# A two-helix minibinder against a Streptomyces helix-turn-helix protein

Let's begin with a histidine. It sat on a loop of our target, a helix-turn-helix domain-containing protein from Streptomyces, beside helices that offered small nonpolar side chains among polar and charged ones. Across this site lay the two helices of a 66-residue minibinder. None of these binders was made or tested, so every structure and outcome is a prediction.

Here is the target: MSIPSPADLARRPAPTPPARPARPAAAGAAATTNSRPPLPPRPTPVLTAEEAIAPGKLTKKEHFRRTFLFGLRASRMHAHARLVGHDLMWRAAHATGRIAPNQQPSLETLAAATGLSTGQVDVALAQLHTRGWLQYRVLREGPRAGTRVMSLAIPAAVLEHIRASRTEQAPDRRAR

And here is the starting binder: MELTKKERVAVRYLKEIARDAEKAISVFESDSRGAGEEERARLFKDLIDDLESYANDARLILRRSE

The predicted pose of the binder on its target:
């Protein structure tokens, strides 16, 4: 999974000052003095591959559908994987990404909806699953017992990237 | 020398990416059978795009195993 760098978002960083609420006093001490050379940098923790693709947990302020679609658009997955992911989000509960067992689309239904062949849909679903955007479980009971059902997830690394972008911008009205 | 836990996890996901790449190649071969010239060209471009996407995935996985 390829997460866009902050540079793609028209930056104003750092060594430029991170916060940008200008203070007049920064001129006297030089803005870089406020970000004086730090002690040797501690390694920033980096998620392992397993952690990165595990489902992220949203806060109360985060809306699943919006966050999923934003992350999907910014991903470097094949266009077909993004198209299929978009169609699945249309079918899923907006708050959770779950797709009800009786609303599960077949390969043929997804192919018709996206204009792809069933083979292309199968490839797209595989990429979505491998990168943590799609989860499967097998139903244990009921008239559909034994079938696999899909639900959507937002990979933890994608969620962290989105949150980092919001923190670098002013915390309130500028969050995009 | 024995692989670390991080390396074992990374190898597992790289094998999944390889399997996905093999699937994409197989789908191209199946879908291109009997296809016209224009359609085959489009299908081949889609395959190249898939493989490029998988290469990007692999780079991300490797970065996270270090």
């Amino acid at each position: 999974m390829s997460i866009p760098s902050p540079a793609d978002l028209a930056r104003r960083p750092a060594p430029t000052p991170p916060a940008r609420p200008a203070r007049p006093a920064a001129a006297g001490a030089a803005a870089t003095t406020n970000s004086r050379p730090p002690l040797p940098p501690r390694p920033t923790p980096v998620l392992t591959a397993e952690e990165a693709i595990a489902p992220g947990k949203l806060t109360k302020k985060e809306h699943f559908r919006r966050t999923f679609l934003f992350g999907l658009r910014a991903s470097r997955m094949h266009a077909h994987a993004r198209l299929v992911g978009h169609d699945l989000m249309w079918r899923a509960a907006h708050a959770t990404g779950r797709i009800a067992p009786n609303q599960q689309p077949s390969l043929e239904t997804l192919a018709a909806a996206t204009g792809l062949s069933t083979g292309q849909v199968d490839v797209a679903l595989a990429q979505l699953h491998t990168r943590g955007w799609l989860q499967y479980r097998v139903l244990r009971e009921g008239p559909r017992a034994g079938t696999r059902v899909m639900s959507l997830a937002i990979p933890a690394a994608v969620l962290e990237h989105i949150r980092a972008s919001r923190t670098e911008q002013a915390p309130d009205r500028r969050a995009r | 020398m024995e692989l670390t836990k991080k390396e074992r996890v990374a190898v597992r996901y790289l094998k999944e990416i390889a399997r996905d790449a093999e699937k994409a190649i197989s789908v191209f071969e199946s879908d291109s059978r009997g296809a016209g010239e224009e359609e085959r060209a489009r299908l081949f471009k889609d395959l190249i795009d898939d493989l490029e996407s998988y290469a990007n995935d692999a780079r991300l996985i490797l970065r996270r195993s270090e």

Each step made one replacement in the incumbent, the best binder up to that point.

## 1. D20->T

The first replacement was D20->T, in binder helix 1. The aspartate had rested against target A126 and hydrogen-bonded to target T130.

By the model's reckoning, the variant was a much weaker binder than the incumbent, and it could not be placed reliably on the target. Threonine branches right beside the backbone, which may have suited neither the helix nor the space against target A126. D20 stayed.

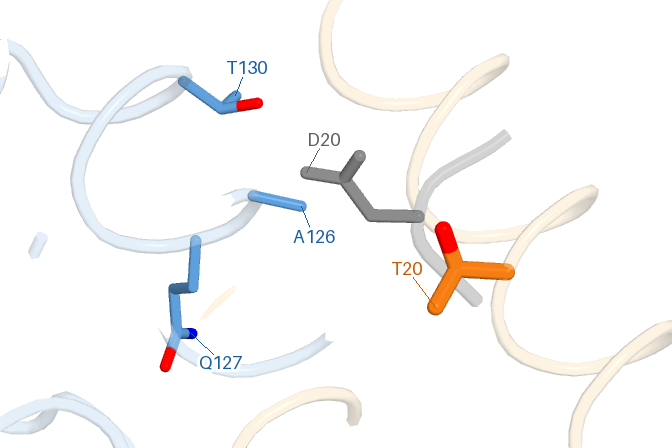
D20->T overlaid on the incumbent's pose, with the old side chain gray, the new one orange, and target A126, Q127 and T130 blue. In every panel, a dashed line is a polar contact in that particular model; the text follows the consensus of the predictions, so the two can differ.

## 2. D20->N

Let's talk about D20->N, which exchanged that same partner of target A126 and T130 for its neutral amide. It was predicted to help binding, and the variant became the incumbent.

Asparagine kept both contacts, while the pose shifted and binder S53 lost its hydrogen bond to target Q127. Facing an alanine and a threonine, this position probably had use for aspartate's shape but little for its charge.

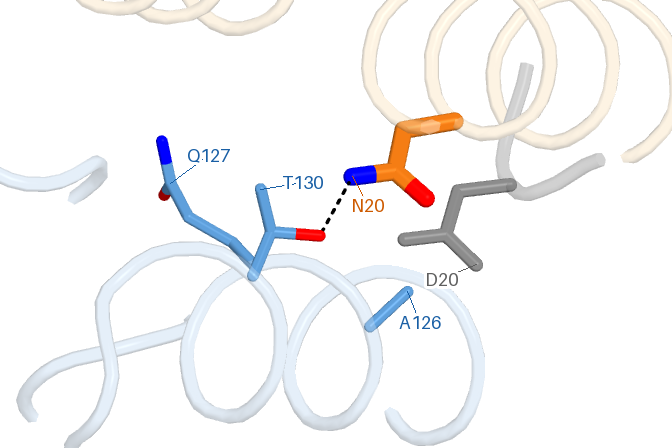
D20->N beside target A126, Q127 and T130.

## 3. K15->E

K15->E reversed a charge in binder helix 1, where the lysine had no lasting contact with the target.

The binder bearing it was predicted to stick far worse than the incumbent, and no dependable complex emerged. The contacts did not explain this, though the binder's own charge balance may have suffered. K15 was retained.

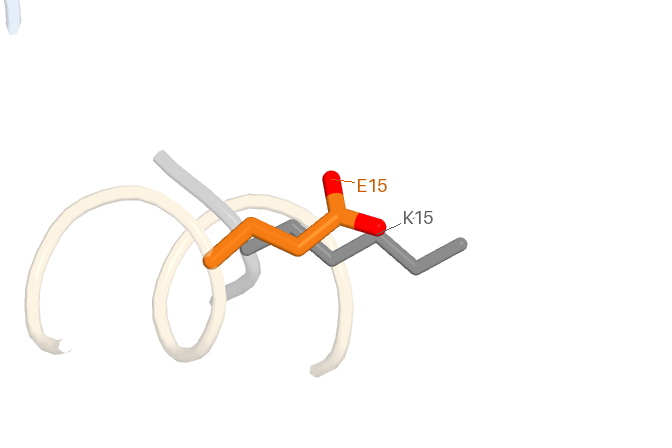
K15->E overlaid on the incumbent's pose, with no target residue near enough to draw.

## 4. R64->N

R64->N took us to the end of binder helix 2. The arginine had lain against target T48, A49 and A52 and hydrogen-bonded to the backbone of target L47.

Computed binding strength seemed far lower than for the incumbent, so R64 remained. The variant found no clear seat, perhaps because asparagine was too short and polar to cover the target's alanines.

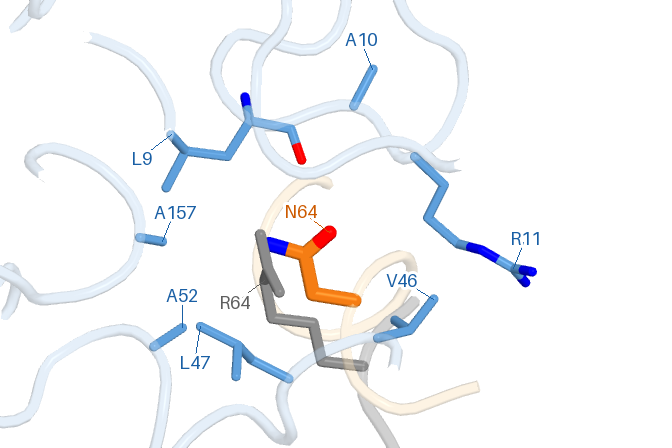
R64->N overlaid on the incumbent's pose, near target residues including V46, L47, A52 and A157.

## 5. R64->Y

R64->Y put a ring where the same arginine had met target L47, T48, A49 and A52.

On this prediction, the replacement would make binding stronger, and it was carried forward. Tyrosine gave up the backbone hydrogen bond but covered target A49 and A52. Elsewhere, binder S53 met target H78, and binder D57 gained a hydrogen bond to target Q127. A broad ring plausibly covered the alanines better than flexible arginine or small asparagine could.

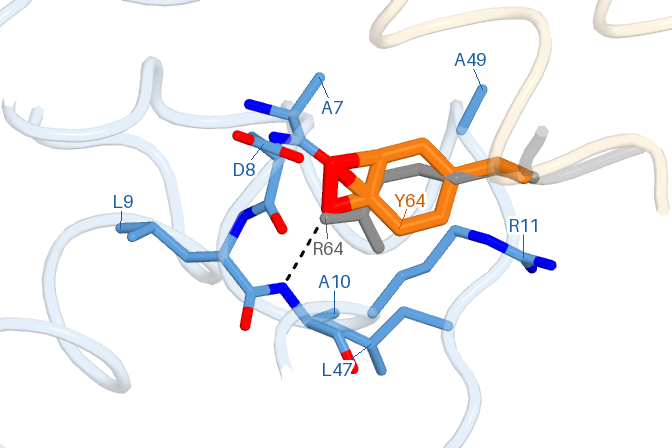
R64->Y near target L47, A49 and the stretch from A7 to R11.

## 6. N20->I

N20->I removed the amide that had touched target A126 and hydrogen-bonded to target T130.

The model expected binding to fall steeply, and it offered no convincing placement. Isoleucine's side chain cannot hydrogen-bond, and it branches early, as threonine's does. Both results suggested that this position needed a polar tip on an unbranched stem. N20 stayed.

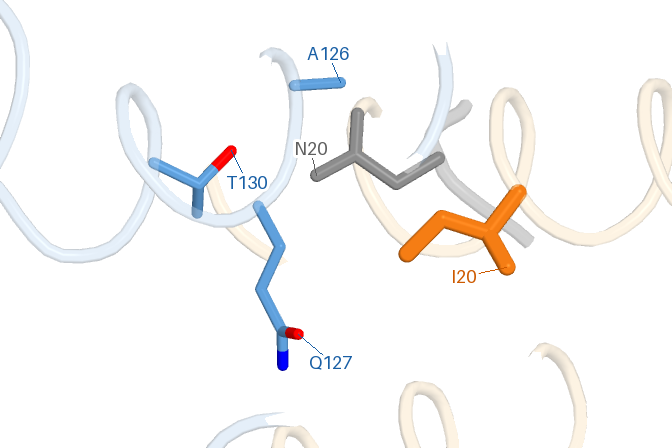
N20->I overlaid on the incumbent's pose, beside target A126, Q127 and T130.

## 7. L60->S

L60->S shortened a side chain in binder helix 2 that had leaned on target R131.

By the model's reckoning, this was a far weaker binder than the incumbent, and it was dropped. Serine touched target A7 instead. Among other rearrangements, binder S53 traded target H78 for a backbone hydrogen bond with target R131, and binder D57 lost its hydrogen bond to target Q127. Leucine's nonpolar bulk had probably helped seat the helix.

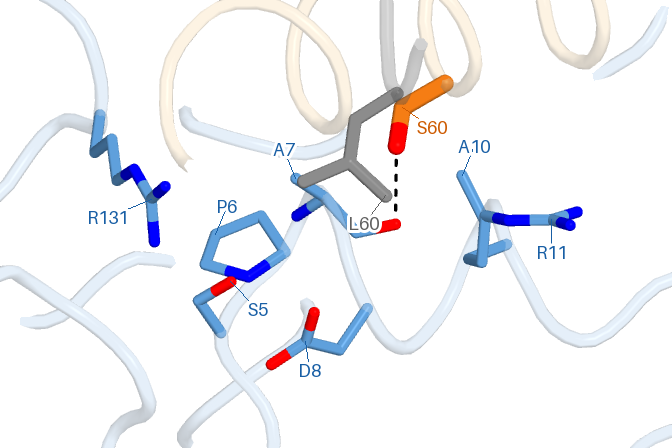
L60->S with target R131 and N-terminal target residues including A7 and D8.

## 8. R63->G

Let's talk about R63->G, in binder helix 2, where the arginine had no regular partner on the target. It was predicted to hurt binding badly, so R63 was kept.

No trustworthy bound arrangement appeared, and no lost contact accounted for that. Glycine makes a backbone flexible, so it may have frayed the helix next to binder Y64.

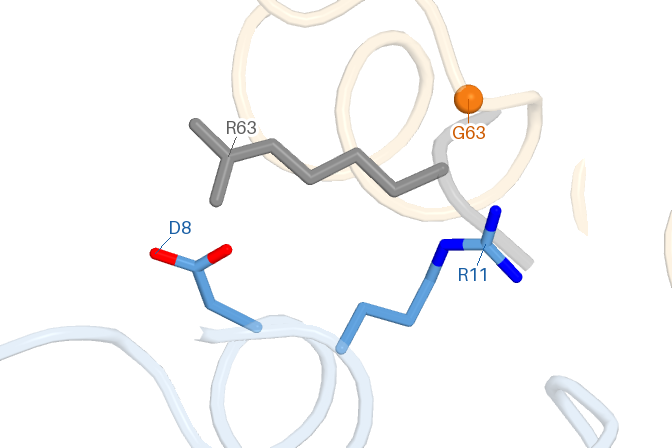
R63->G overlaid on the incumbent's pose, near target D8 and R11.

## 9. L60->F

L60->F placed an aromatic ring where leucine had leaned on target R131.

The binder bearing it was predicted to stick better than the incumbent, and took its place. Phenylalanine kept target R131 and also reached target I53 and A157. Binder V9 now touched target A49, and binder D57 settled against target Q127. The order of serine, leucine and phenylalanine suggested a space that rewarded nonpolar bulk.

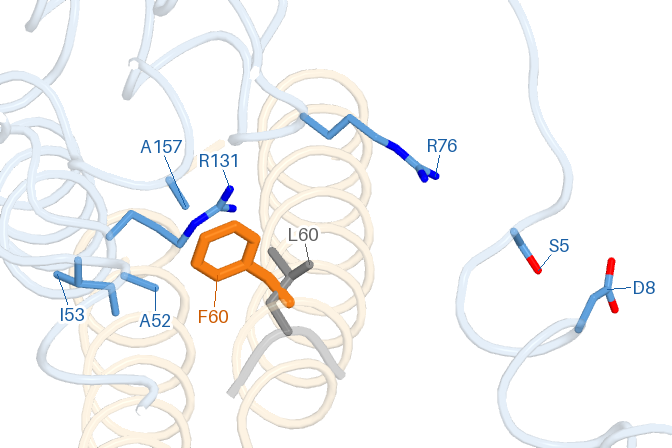
L60->F among target residues including A52, I53, R76, R131 and A157.

## 10. D50->T

D50->T changed an aspartate in binder helix 2 that had rested against the loop histidine, target H78.

Modelled binding strength seemed about level with the incumbent's, so D50 stayed. Threonine hydrogen-bonded to the histidine, but binder D49 lost touch with it, and binder D46 lost its hydrogen bond to target Q120. The gain and losses may have cancelled.

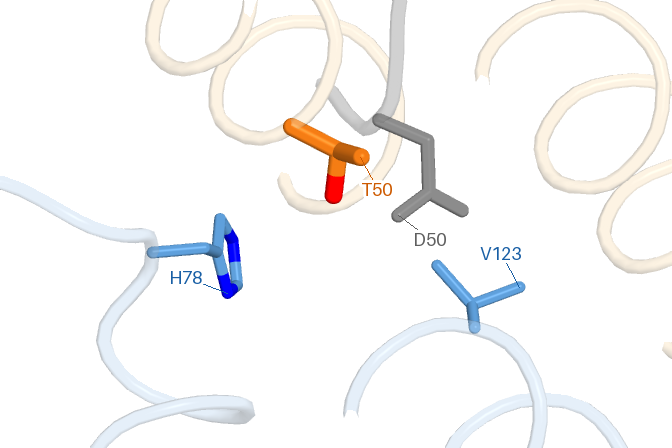
D50->T beside target H78 and V123.

## 11. I61->M

I61->M exchanged one nonpolar side chain for another in binder helix 2, where isoleucine had contacted target A49 and I53.

On this prediction, the replacement would make binding much weaker, and it was set aside. Methionine kept only target A49, and binder D57 no longer nestled against target Q127. Shape apparently mattered, with compact isoleucine fitting where a longer, floppier chain did not.

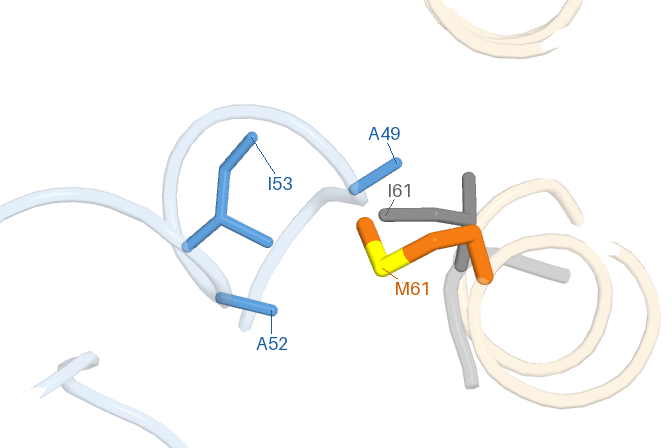
I61->M beside target A49, A52 and I53.

## 12. Y13->L

Y13->L removed a ring from binder helix 1 that had spread over target A49, E50 and I53.

The model expected binding to fall sharply, so Y13 remained. Leucine held target A49 and I53 but missed E50. Hydrogen bonds from binder E16 to target T130 and binder D46 to target Q120 also went, despite some new packing elsewhere. Tyrosine's reach probably helped position the whole binder.

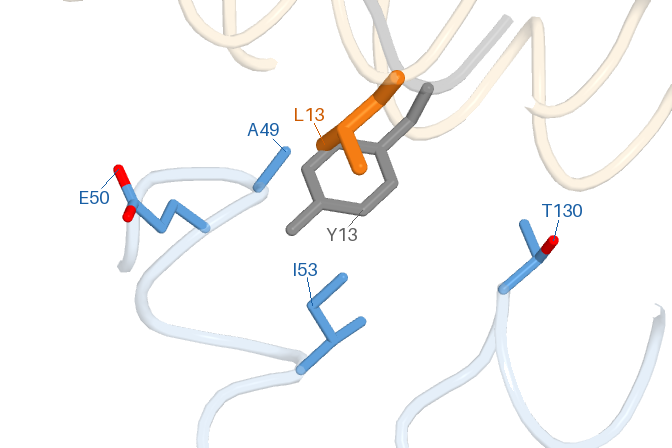
Y13->L with target A49, E50, I53 and T130.

## 13. K23->L

K23->L altered a lysine in binder helix 1 that had lain along target D122 and V123, forming a salt bridge with the aspartate.

By the model's reckoning, the variant bound far more weakly than the incumbent, and its position was left uncertain. Leucine could offer the valine a nonpolar surface but the aspartate no opposite charge, which was the likely cost. K23 stayed.

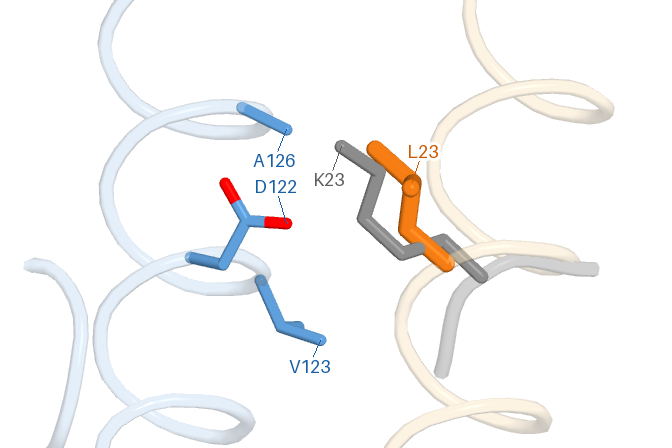
K23->L overlaid on the incumbent's pose, beside target D122, V123 and A126.

## 14. D31->I

Let's talk about D31->I, at the end of binder helix 1, where aspartate had hydrogen-bonded to target S117. It was predicted to hurt binding severely and was not kept.

The model could not settle on a complex. Isoleucine has no side-chain acceptor for the serine's hydroxyl, so this end of the helix may have lost its tether.

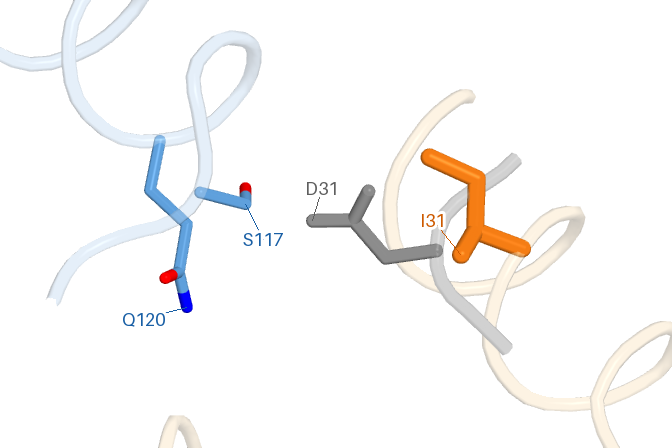
D31->I overlaid on the incumbent's pose, near target S117 and Q120.

## 15. D46->S

D46->S trimmed a residue in binder helix 2 that had touched target H80, hydrogen-bonded to target Q120 and shared a backbone hydrogen bond with target H78.

The binder bearing it was predicted to stick far worse than the incumbent, with no well-defined docking. Serine perhaps lacked the reach or charge to engage this polar cluster. D46 was retained.

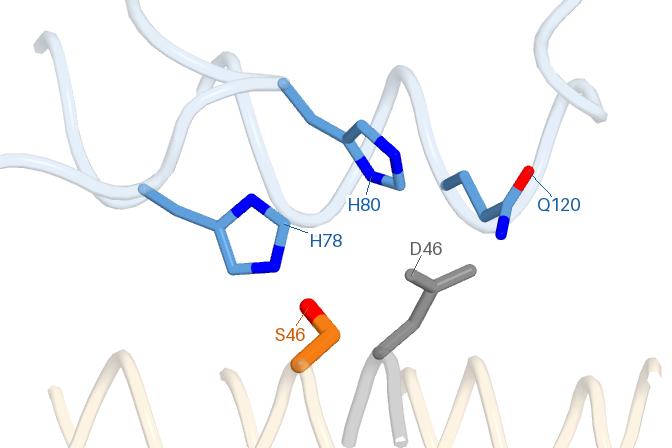
D46->S overlaid on the incumbent's pose, beside target H78, H80 and Q120.

## What this target wanted

The best of the series carried D20->N, L60->F and R64->Y. It was predicted to bind far better than the start, through a confidently modelled interface.

Here is its sequence: MELTKKERVAVRYLKEIARNAEKAISVFESDSRGAGEEERARLFKDLIDDLESYANDARFILRYSE

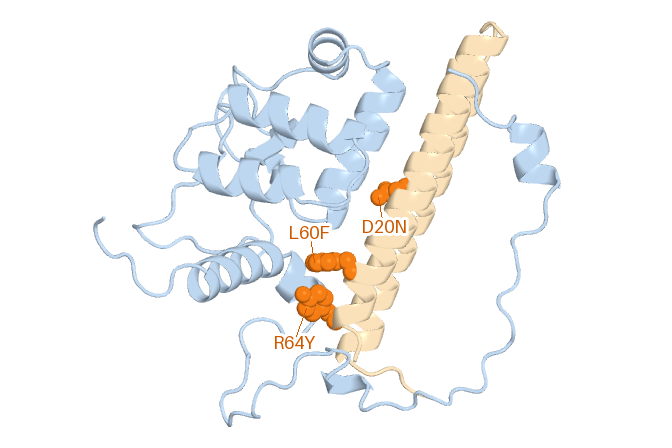
The final complex, with the target pale blue, the binder pale orange, and the changed binder side chains N20, F60 and Y64 as orange spheres.

So what should we take away? Around target A49, A52 and I53, the predictions favored broad, well-fitted side chains: aromatic rings at binder positions 13, 60 and 64, and isoleucine at 61. Binder A24 and V27 added nonpolar cover over target V123, and binder D57 paired with target R131, although those positions were never varied.

Elsewhere, the predictions favored matched polar partners. The binder did best with a neutral amide at 20 for target T130, a positive charge at 23 for target D122, and aspartates at 31 and 46 for target S117 and Q120. Binder position 50, against our histidine, accepted aspartate or threonine.

The predictions argued against early branching at binder position 20, nonpolar substitutes at 23 or 31, and small polar residues at 60 or 64. They also disfavored glutamate at 15 and glycine at 63, so even binder residues without a lasting target contact were not free to change.